Designing a nanobody against an alpha/beta fold hydrolase

A tryptophan, flanked by an aspartate and a glutamine, sits where a loop runs into a strand on an alpha/beta fold hydrolase from Hyphomicrobiales. This stretch is the site considered here, and the binder is a 113-residue nanobody. All structures and binding outcomes below are computed, and none is measured.

Target sequence: MMDKRTYVLVHGAWHGGWCWNRVADRLAAAGHRVFTPTQTGLGERKHLLSAAITPDTFIDDIVNVIDAEELDGVILVGHSFGGRSIAGVADRMPERLRRLVFLDAGLPESGKSNFEQLAPEVRDARIKAAQDFSGGLSMPPPKAAAFGVTDPADAAWLERRLTPHPFATYSLPLVLKNPIANGVPATYIRCVAPAYPNTAKSAEYAHSRADWQYLEIRTGHDAMVTAPAGLAEMLLAVG

Starting nanobody: EVQLVESGGGVVQPGGSLRLSCVASRIIFRLSAMAWYRQTPGNQRDWLATINNVGSTKYADSVKGRFTVSRDNAKNTVYLQMNSLRPEDTALYYCRDFFNDYWGQGTLVTVSS

Predicted starting complex, target first:
């Protein structure tokens, strides 16, 4: 029998803790504790969206959950942009973590913003969209197809819940004081059907690391929506 | 309970070879990252080599070119092939399930003339 574990599931850009519901239900049914925090200004906390939200704000959101709940041995999962958040948490409190899991995530380079790690045309398009949508406060959500969600019911479910994303989290740098993962065992799960271009370099980096676990899941970027059973099985296996 | 059992240690002359084995039970071995360490009395365990779930390997400079790590997922086994052994390779050798932080009991390698 598996030991009882604690999972903290961190959503990516435009999402919220709600995106994990199907995965969280499966992990909880297997007897584990599961937390699905919503980062400041997203999801059900969209009323808090402001220009003051930075990459460090997101890291604090997760650190504060771990501290307030007095969690140890945490399996910390970051989807997409959430990879920056969990990398920051590991930089600060590696002793609280059992495992980092990067789900089709971008891996931060210390001292660089997320924009600096995107293709110039993607960066410029996002800056323009933010300016047009909100005067630079936030970025409007992409359509569900951009996340590999093409089933009409799932796409509608997703699009009803996506919210604008705080611009400064993309434009301001994240500084890590330690090498990425900071000694915490790391797993990278890559979504491959279809592959997600914006995190492809990160997935390739993770694949090249002999000290990282590398897994692939045959679904699109929002695996927690399109393949929740398979993803939950992987998270149980690495736990 | 998870068990990692090393074997293949023994006494060998300088320049000789040994192959260590580590059999894992009660883990999902095909997903594991397995590592080899060694320890001399009074010292910390020294990392030697790692092989991850997709077969990627990394070696400490001190053993690169002389030691080879490999795995057989059908047998739940990781190996350390040690060639061109030197007296300073004398140590207790451990395997580790790197991701789950389980350790074996160790197997002794003595290199002496």
């Amino acid at each position: 029998m598996m030991d009882k574990r604690t999972y903290v599931l961190v959503h990516g850009a435009w999402h919220g803790g709600w995106c994990w519901n199907r995965v969280a239900d499966r992990l909880a049914a297997a007897g584990h504790r599961v937390f699905t925090p919503t980062q400041t200004g997203l999801g059900e906390r969209k009323h808090l969206l402001s220009a003051a939200i930075t990459p460090d704000t997101f890291i604090d959101d997760i650190v504060n959950v771990i501290d307030a709940e007095e969690l140890d041995g945490v399996i910390l999962v970051g989807h997409s942009f959430g990879g920056r958040s969990i990398a920051g948490v590991a930089d600060r409190m590696p002793e609280r973590l059992r495992r980092l899991v990067f789900l089709d995530a971008g891996l931060p380079e210390s001292g660089k913003s997320n924009f600096e790690q995107l293709a110039p045309e993607v960066r410029d398009a996002r800056i323009k969209a933010a300016q047009d949508f909100s005067g630079g406060l936030s970025m409007p959500p992409p359509k569900a197809a951009a996340f590999g969600v093409t089933d009409p019911a799932d796409a509608a479910w997703l699009e009803r819940r996506l919210t604008p994303h705080p611009f400064a989290t993309y434009s301001l740098p994240l500084v890590l004081k330690n090498p990425i993962a900071n000694g915490v065992p790391a797993t990278y799960i890559r979504c491959v059907a279809p592959a997600y271009p914006n995190t492809a370099k990160s997935a390739e980096y993770a694949h090249s690391r002999a000290d990282w676990q590398y897994l692939e899941i045959r679904t699109g970027h929002d695996a927690m929506v399109t393949a929740p059973a398979g993803l939950a099985e992987m998270l149980l296996a690495v736990g | 309970e998870v068990q990692l059992v090393e074997s293949g240690g023994g006494v060998v002359q300088p320049g000789g070879s040994l192959r260590l084995s580590c059999v894992a039970s009660r883990i999902i071995f095909r997903l594991s990252a397995m590592a080899w360490y060694r320890q001399t009395p009074g010292n910390q365990r020294d990392w030697l080599a790692t092989i991850n779930n997709v077969g990627s390997t990394k070696y400490a400079d001190s053993v690169k070119g002389r030691f080879t790590v490999s795995r057989d997922n059908a047998k739940n086994t990781v190996y350390l092939q040690m060639n061109s052994l030197r007296p300073e390779d004398t140590a207790l050798y451990y395997c580790r399930d790197f991701f789950n932080d389980y350790w074996g009991q160790g197997t002794l390698v003595t290199v002496s003339s």

Residues are numbered sequentially along each chain, not by an antibody scheme. Swaps are always in the binder, and each step is made on, and compared with, the running best. At first that is the starting design, which the model cannot place on the target with confidence.

1. What does N53W + N100K do, putting a large ring in CDR2 and a positive charge in CDR3? Neither asparagine has a known partner. Result: The pair is predicted to impair binding and is dropped. The variant's placement is also uncertain, so contacts offer no explanation.

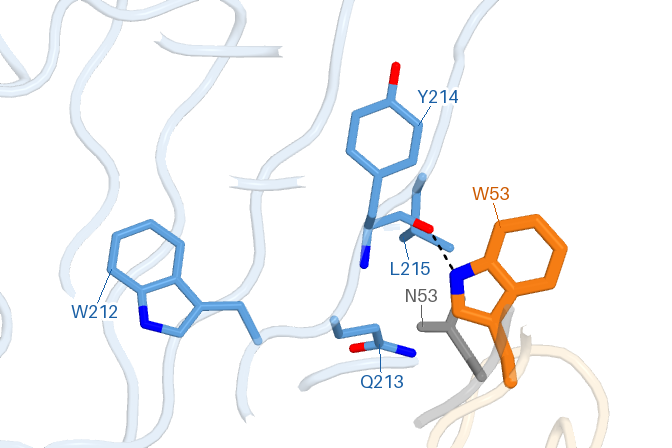
N53W is shown near target W212, Q213, Y214 and L215, with the old side chain gray, the new one orange and target residues blue, as in all close-ups. Dashes in these pictures mark polar contacts in a single prediction; a bond that most other predictions lack is treated as absent in the text.

2. How does M34N + N53S fare? It makes a CDR1 residue polar and shortens one in CDR2, neither with established contacts. Result: This is a poorer predicted binder, still without a dependable position on the target. The start remains the running best.

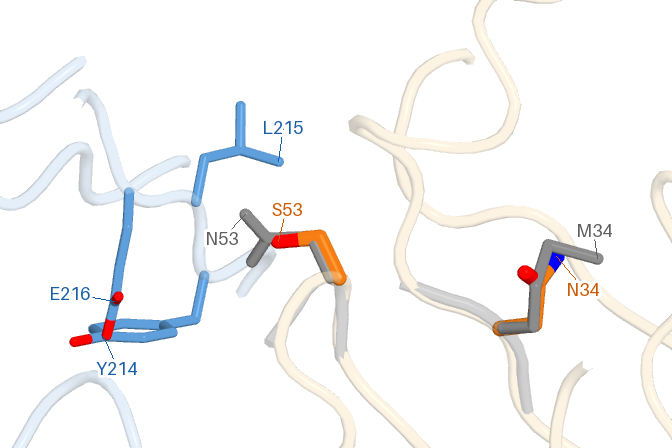
N53S and M34N appear with target Y214, L215 and E216, the old binder laid onto the new pose.

3. What follows from L31F + S56P, which enlarges a CDR1 side chain and stiffens CDR2? The old residues have no assigned contacts. Result: The change is computed to be unfavorable and is discarded. No reliable complex emerges to show why.

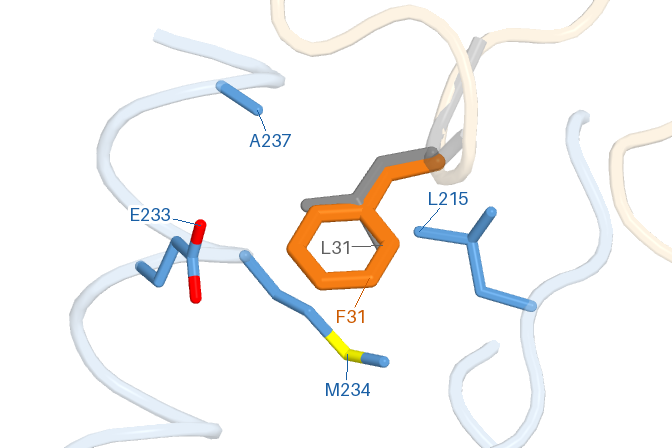
L31F appears with target L215, E233, M234 and A237, the old binder laid onto the new pose.

4. What happens with L31Q + F99H, which makes hydrophobic residues in CDR1 and CDR3 polar? What they touch is unknown. Result: Together the swaps are predicted to be harmful and are not kept. The pose stays unresolved, and neither swap can be singled out.

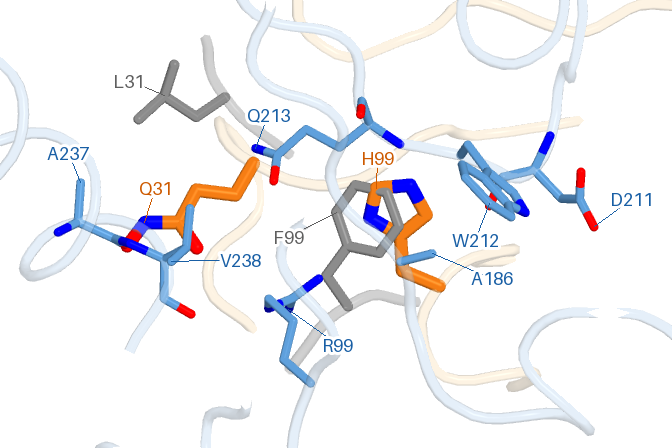
F99H and L31Q are drawn with target R99, A186, D211, W212, Q213, A237 and V238.

5. What about N52K + F99S, adding charge to CDR2 and removing a ring from CDR3? Again, the original partners are undefined. Result: The pair is predicted to impair binding, with no trustworthy contacts to interpret. The start is retained.

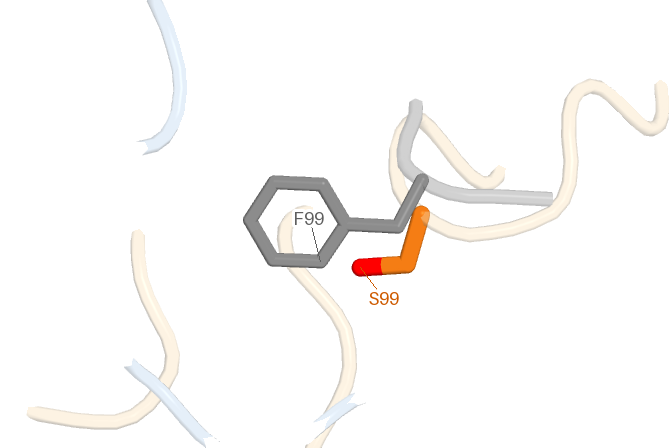
F99S is shown with the old binder laid onto the new pose and no target residue close enough to draw.

6. How does A33V + I51L compare, enlarging a CDR1 alanine and moving a side-chain branch in CDR2? Neither old residue has a known contact. Result: The modelled interface improves greatly, and this becomes the running best. The nanobody now has a defined position, with V33 against target D211 and Q213 and L51 just grazing target A210. Valine's extra methyl groups plausibly fill space that alanine leaves empty, though the swaps are not tested separately.

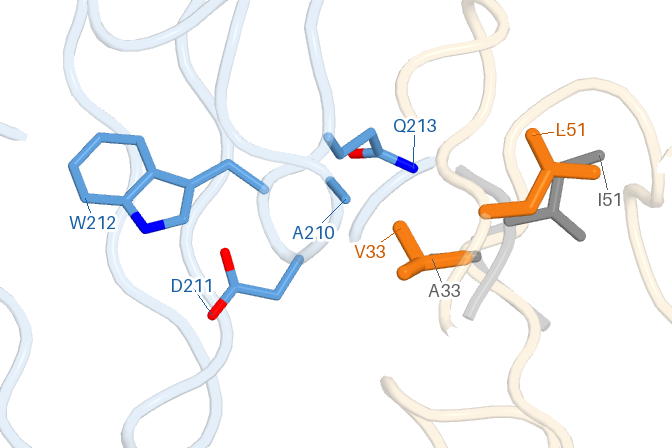
A33V and I51L are drawn with target A210, D211, W212 and Q213.

7. What is the effect of L31R + S56D? The backbone of L31 hydrogen-bonds to target Q213, while S56 bonds to the backbone of target H207 and rests against A210. Result: This is a far poorer predicted binder and is set aside. It can no longer be placed reliably. Aspartate cannot donate a hydrogen bond as serine does, which may matter, although the arginine could also contribute.

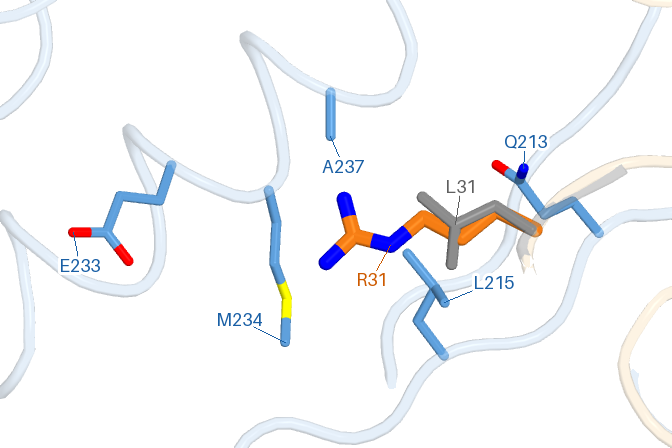
L31R appears with target Q213, L215, E233, M234 and A237, the variant laid onto the earlier design's pose.

8. Where does T50V + F99V lead? T50 lies against target A210 and D211. Binder F99 touches target R99, P185, A186 and Q213, and its backbone hydrogen-bonds to that arginine. Result: The modelled interface deteriorates sharply, so both swaps are dropped. V50 keeps threonine's contacts, but V99 retains only those with target R99, and binder V54 leaves target H207. Valine is probably too short to span the surface the ring covers, though losing the hydroxyl at 50 may also cost something.

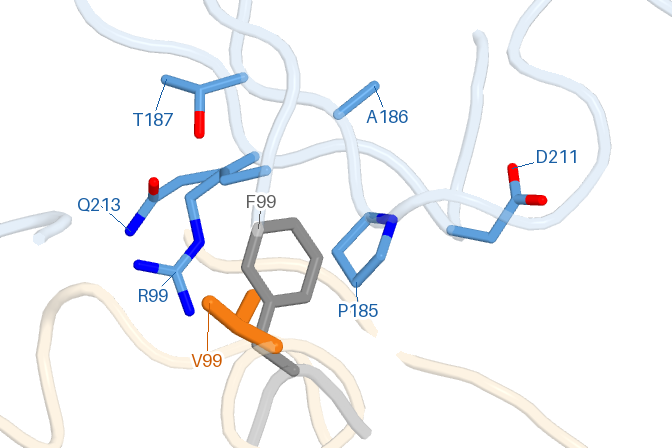
F99V is drawn with target R99, P185, A186, T187, D211 and Q213.

9. What does L51M + N52L do to CDR2? L51 only skims target A210. N52 hydrogen-bonds to the backbone of target R209 and W212, and both touches A210 and pairs with it backbone to backbone. Result: The pair is predicted to impair binding severely and is rejected. The pose becomes uncertain. The likelier cause is N52L, since leucine is close to asparagine in size but has no amide to satisfy the target loop's backbone.

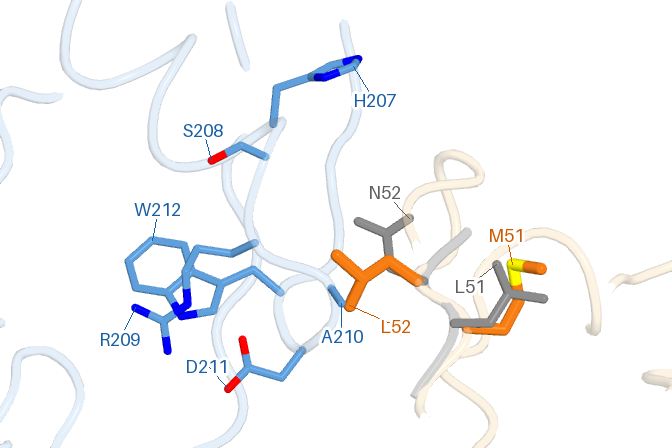
N52L and L51M appear with target H207 through W212, the variant laid onto the earlier design's pose.

10. How does L51K + F98L perform? L51 has its light contact with target A210, and F98 leans on target D211. Result: The variant is a better predicted binder and takes over as the running best. K51 still just reaches A210, L98 brushes target P185 and D211, and binder V54 loses target H207. These contacts do not explain the gain.

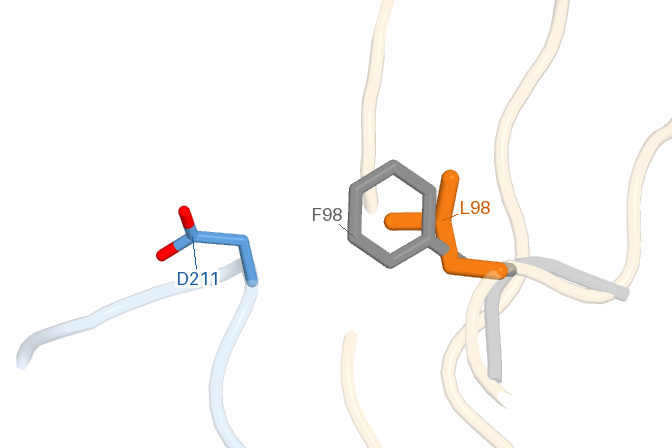
F98L is drawn with target D211.

11. What comes of I28P + N53S? I28 sits against target A237 in a helix, while N53 touches target Q213 and hydrogen-bonds to the backbone of Y214. Result: The change is computed to be highly unfavorable and is not carried forward. The model loses confidence in the placement. Serine may be too short to reach the strand's backbone, and proline may distort CDR1.

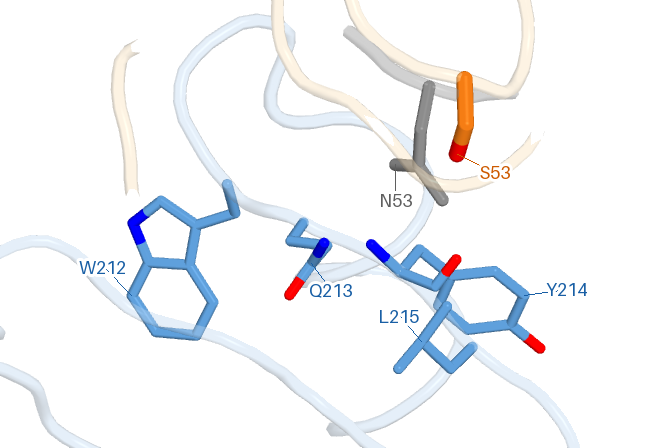
N53S is drawn with target W212, Q213, Y214 and L215.

12. What happens with L31D + S56N? L31 bonds through its backbone to target Q213, and S56 bonds to the backbone of target H207 beside A210. Result: The pair is predicted to be very harmful, leaving the running best unchanged. Those contacts all survive, and N56 adds target S208, but binder N100 loses its hydrogen bond to target R99. So small a shift hardly accounts for the drop. One possibility is that position 31 is suited to a medium-sized nonpolar side chain.

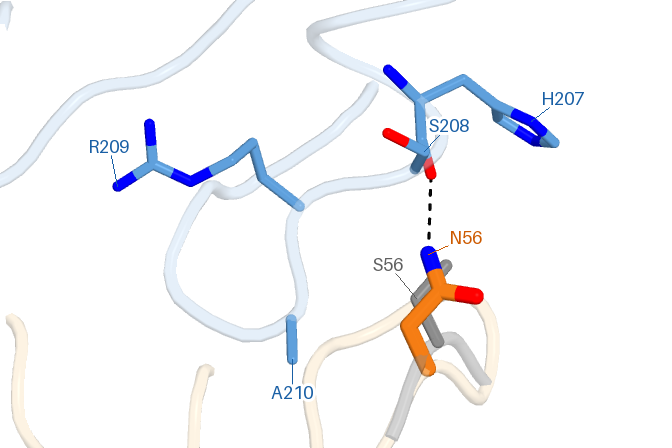
S56N is drawn with target H207, S208, R209 and A210.

13. How does T50S + N53D fare? T50 meets target A210 and D211, and N53 lies along target Q213, bonding to the backbone of Y214. Result: Predicted binding is much poorer, and the variant is discarded. No dependable pose remains. Aspartate keeps asparagine's shape but loses its hydrogen-bond donor, while serine lacks threonine's methyl group. Along with the earlier tryptophan and serine swaps, this suggests that position 53 needs both the length and the amide of asparagine.

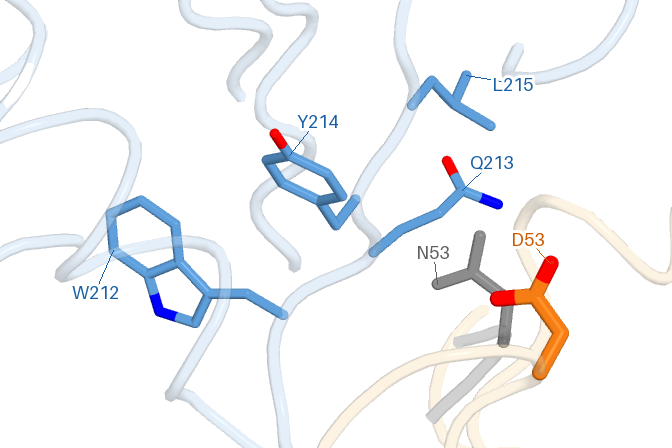
N53D appears with target W212, Q213, Y214 and L215, the variant laid onto the earlier design's pose.

14. What is the effect of enlarging side chains with V33L + F99Y? V33 touches target D211 and Q213. Binder F99 covers target R99, P185, A186, W212 and Q213, with a backbone hydrogen bond to the arginine. Result: The modelled interface deteriorates, and neither swap stays. L33 adds target W212, and Y99 gains hydrogen bonds to target R99 and the backbone of V238 but loses A186 and W212. Binder I28 leaves target A237, and S56 moves from target A210 to S208. The added bulk may nudge the nanobody out of its fit.

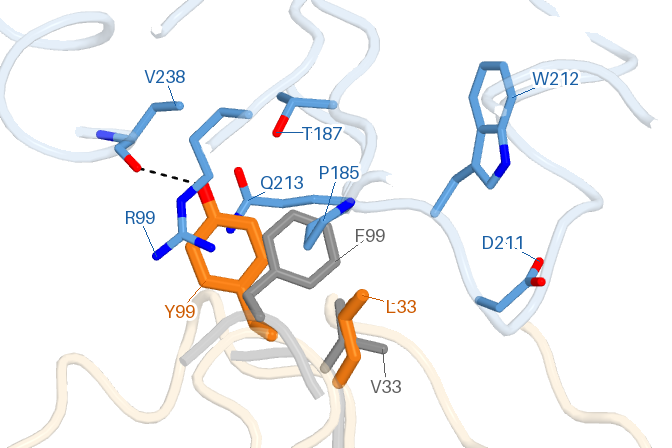
F99Y and V33L are drawn with target R99, P185, T187, D211, W212, Q213 and V238.

15. What do aromatic rings do in L31F + L98W? L31 has its backbone bond to target Q213, and L98 lightly touches target P185 and D211. Result: They are computed to be unfavorable and are dropped. F31 keeps the bond and adds target L215, while W98 rests on D211. In CDR2, N52 and V54 gain target H207, and S56 trades target A210 for S208. The extra contacts do not explain the decline, though it fits a preference for leucine over rings at both positions.

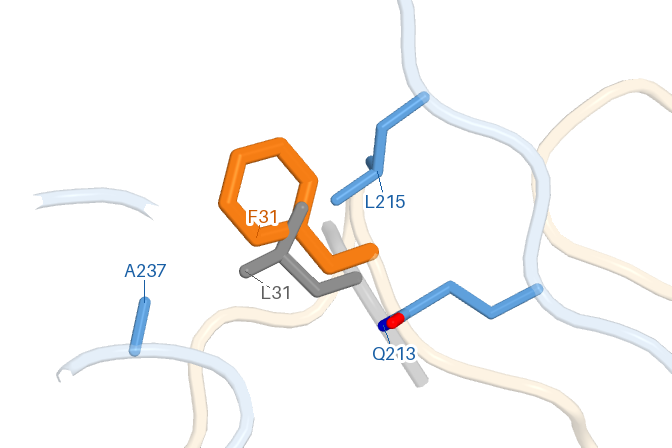
L31F is drawn with target Q213, L215 and A237.

16. What follows from K51R + F99H? K51 grazes target A210. Binder F99 spans target R99, P185, A186, W212 and Q213, its backbone bonded to the arginine. Result: The pair is predicted to improve binding and becomes the running best. R51 remains at the fringe of A210. H99 gives up A186 and its own backbone bond, but its side chain hydrogen-bonds to target R99 and the backbone of D211. Binder V54 regains target H207 and L98 settles against D211, while S56 loses target A210 and N100 its bond to target R99. A compact polar ring may suit this partly polar surface, although the arginine swap could share the credit. F99H also appears in step 4, with a different partner swap and no defined pose, so any benefit seems to depend on context.

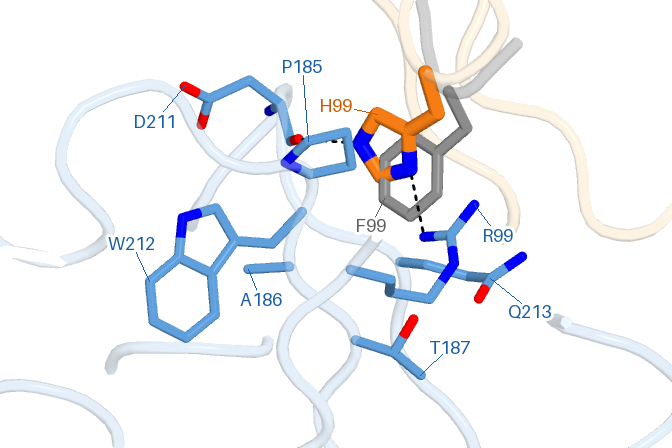
F99H is drawn with target R99, P185, A186, T187, D211, W212 and Q213.

The best design overall comes from step 16 and differs from the start by A33V + I51R + F98L + F99H. It is a far better predicted binder, with a confidently modelled interface.

Final nanobody: EVQLVESGGGVVQPGGSLRLSCVASRIIFRLSVMAWYRQTPGNQRDWLATRNNVGSTKYADSVKGRFTVSRDNAKNTVYLQMNSLRPEDTALYYCRDLHNDYWGQGTLVTVSS

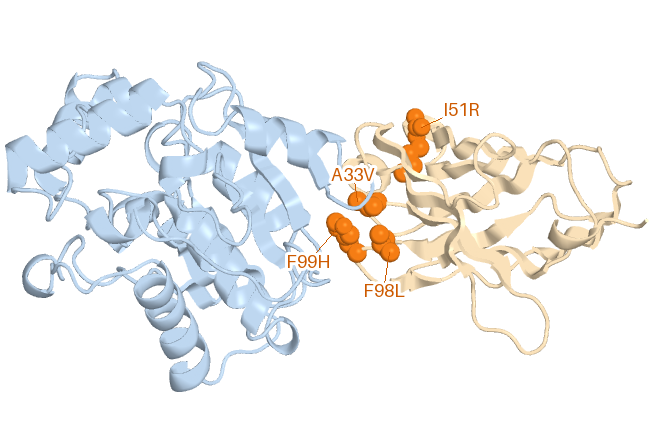
The whole final complex shows the target in pale blue, the binder in pale orange and the side chains that differ from the start as orange spheres.

What does this target want from a binder? The predictions favor short polar side chains in CDR2 that hydrogen-bond to the target backbone between H207 and Y214: asparagine at binder positions 52 and 53, and serine at 56. They favor compact packing around target A210, D211 and Q213, supplied by binder T50, V33 and L98. At binder position 99 they favor a modest ring, histidine in the best design or otherwise phenylalanine, reaching target R99, P185, W212 and Q213.

Around this core, binder L31 bonds through its backbone to target Q213, I28 meets target A237, and V54 meets target H207 and Y214. Binder position 51 makes little contact and accepts lysine or arginine.

Because the swaps come in pairs, individual preferences remain inferences. With that caveat, the predictions argue against replacing the CDR2 hydrogen-bonding residues, placing charge at 31, shrinking 99 to valine or serine, or adding bulk at 31, 33, 98 and 99 merely to gain contacts.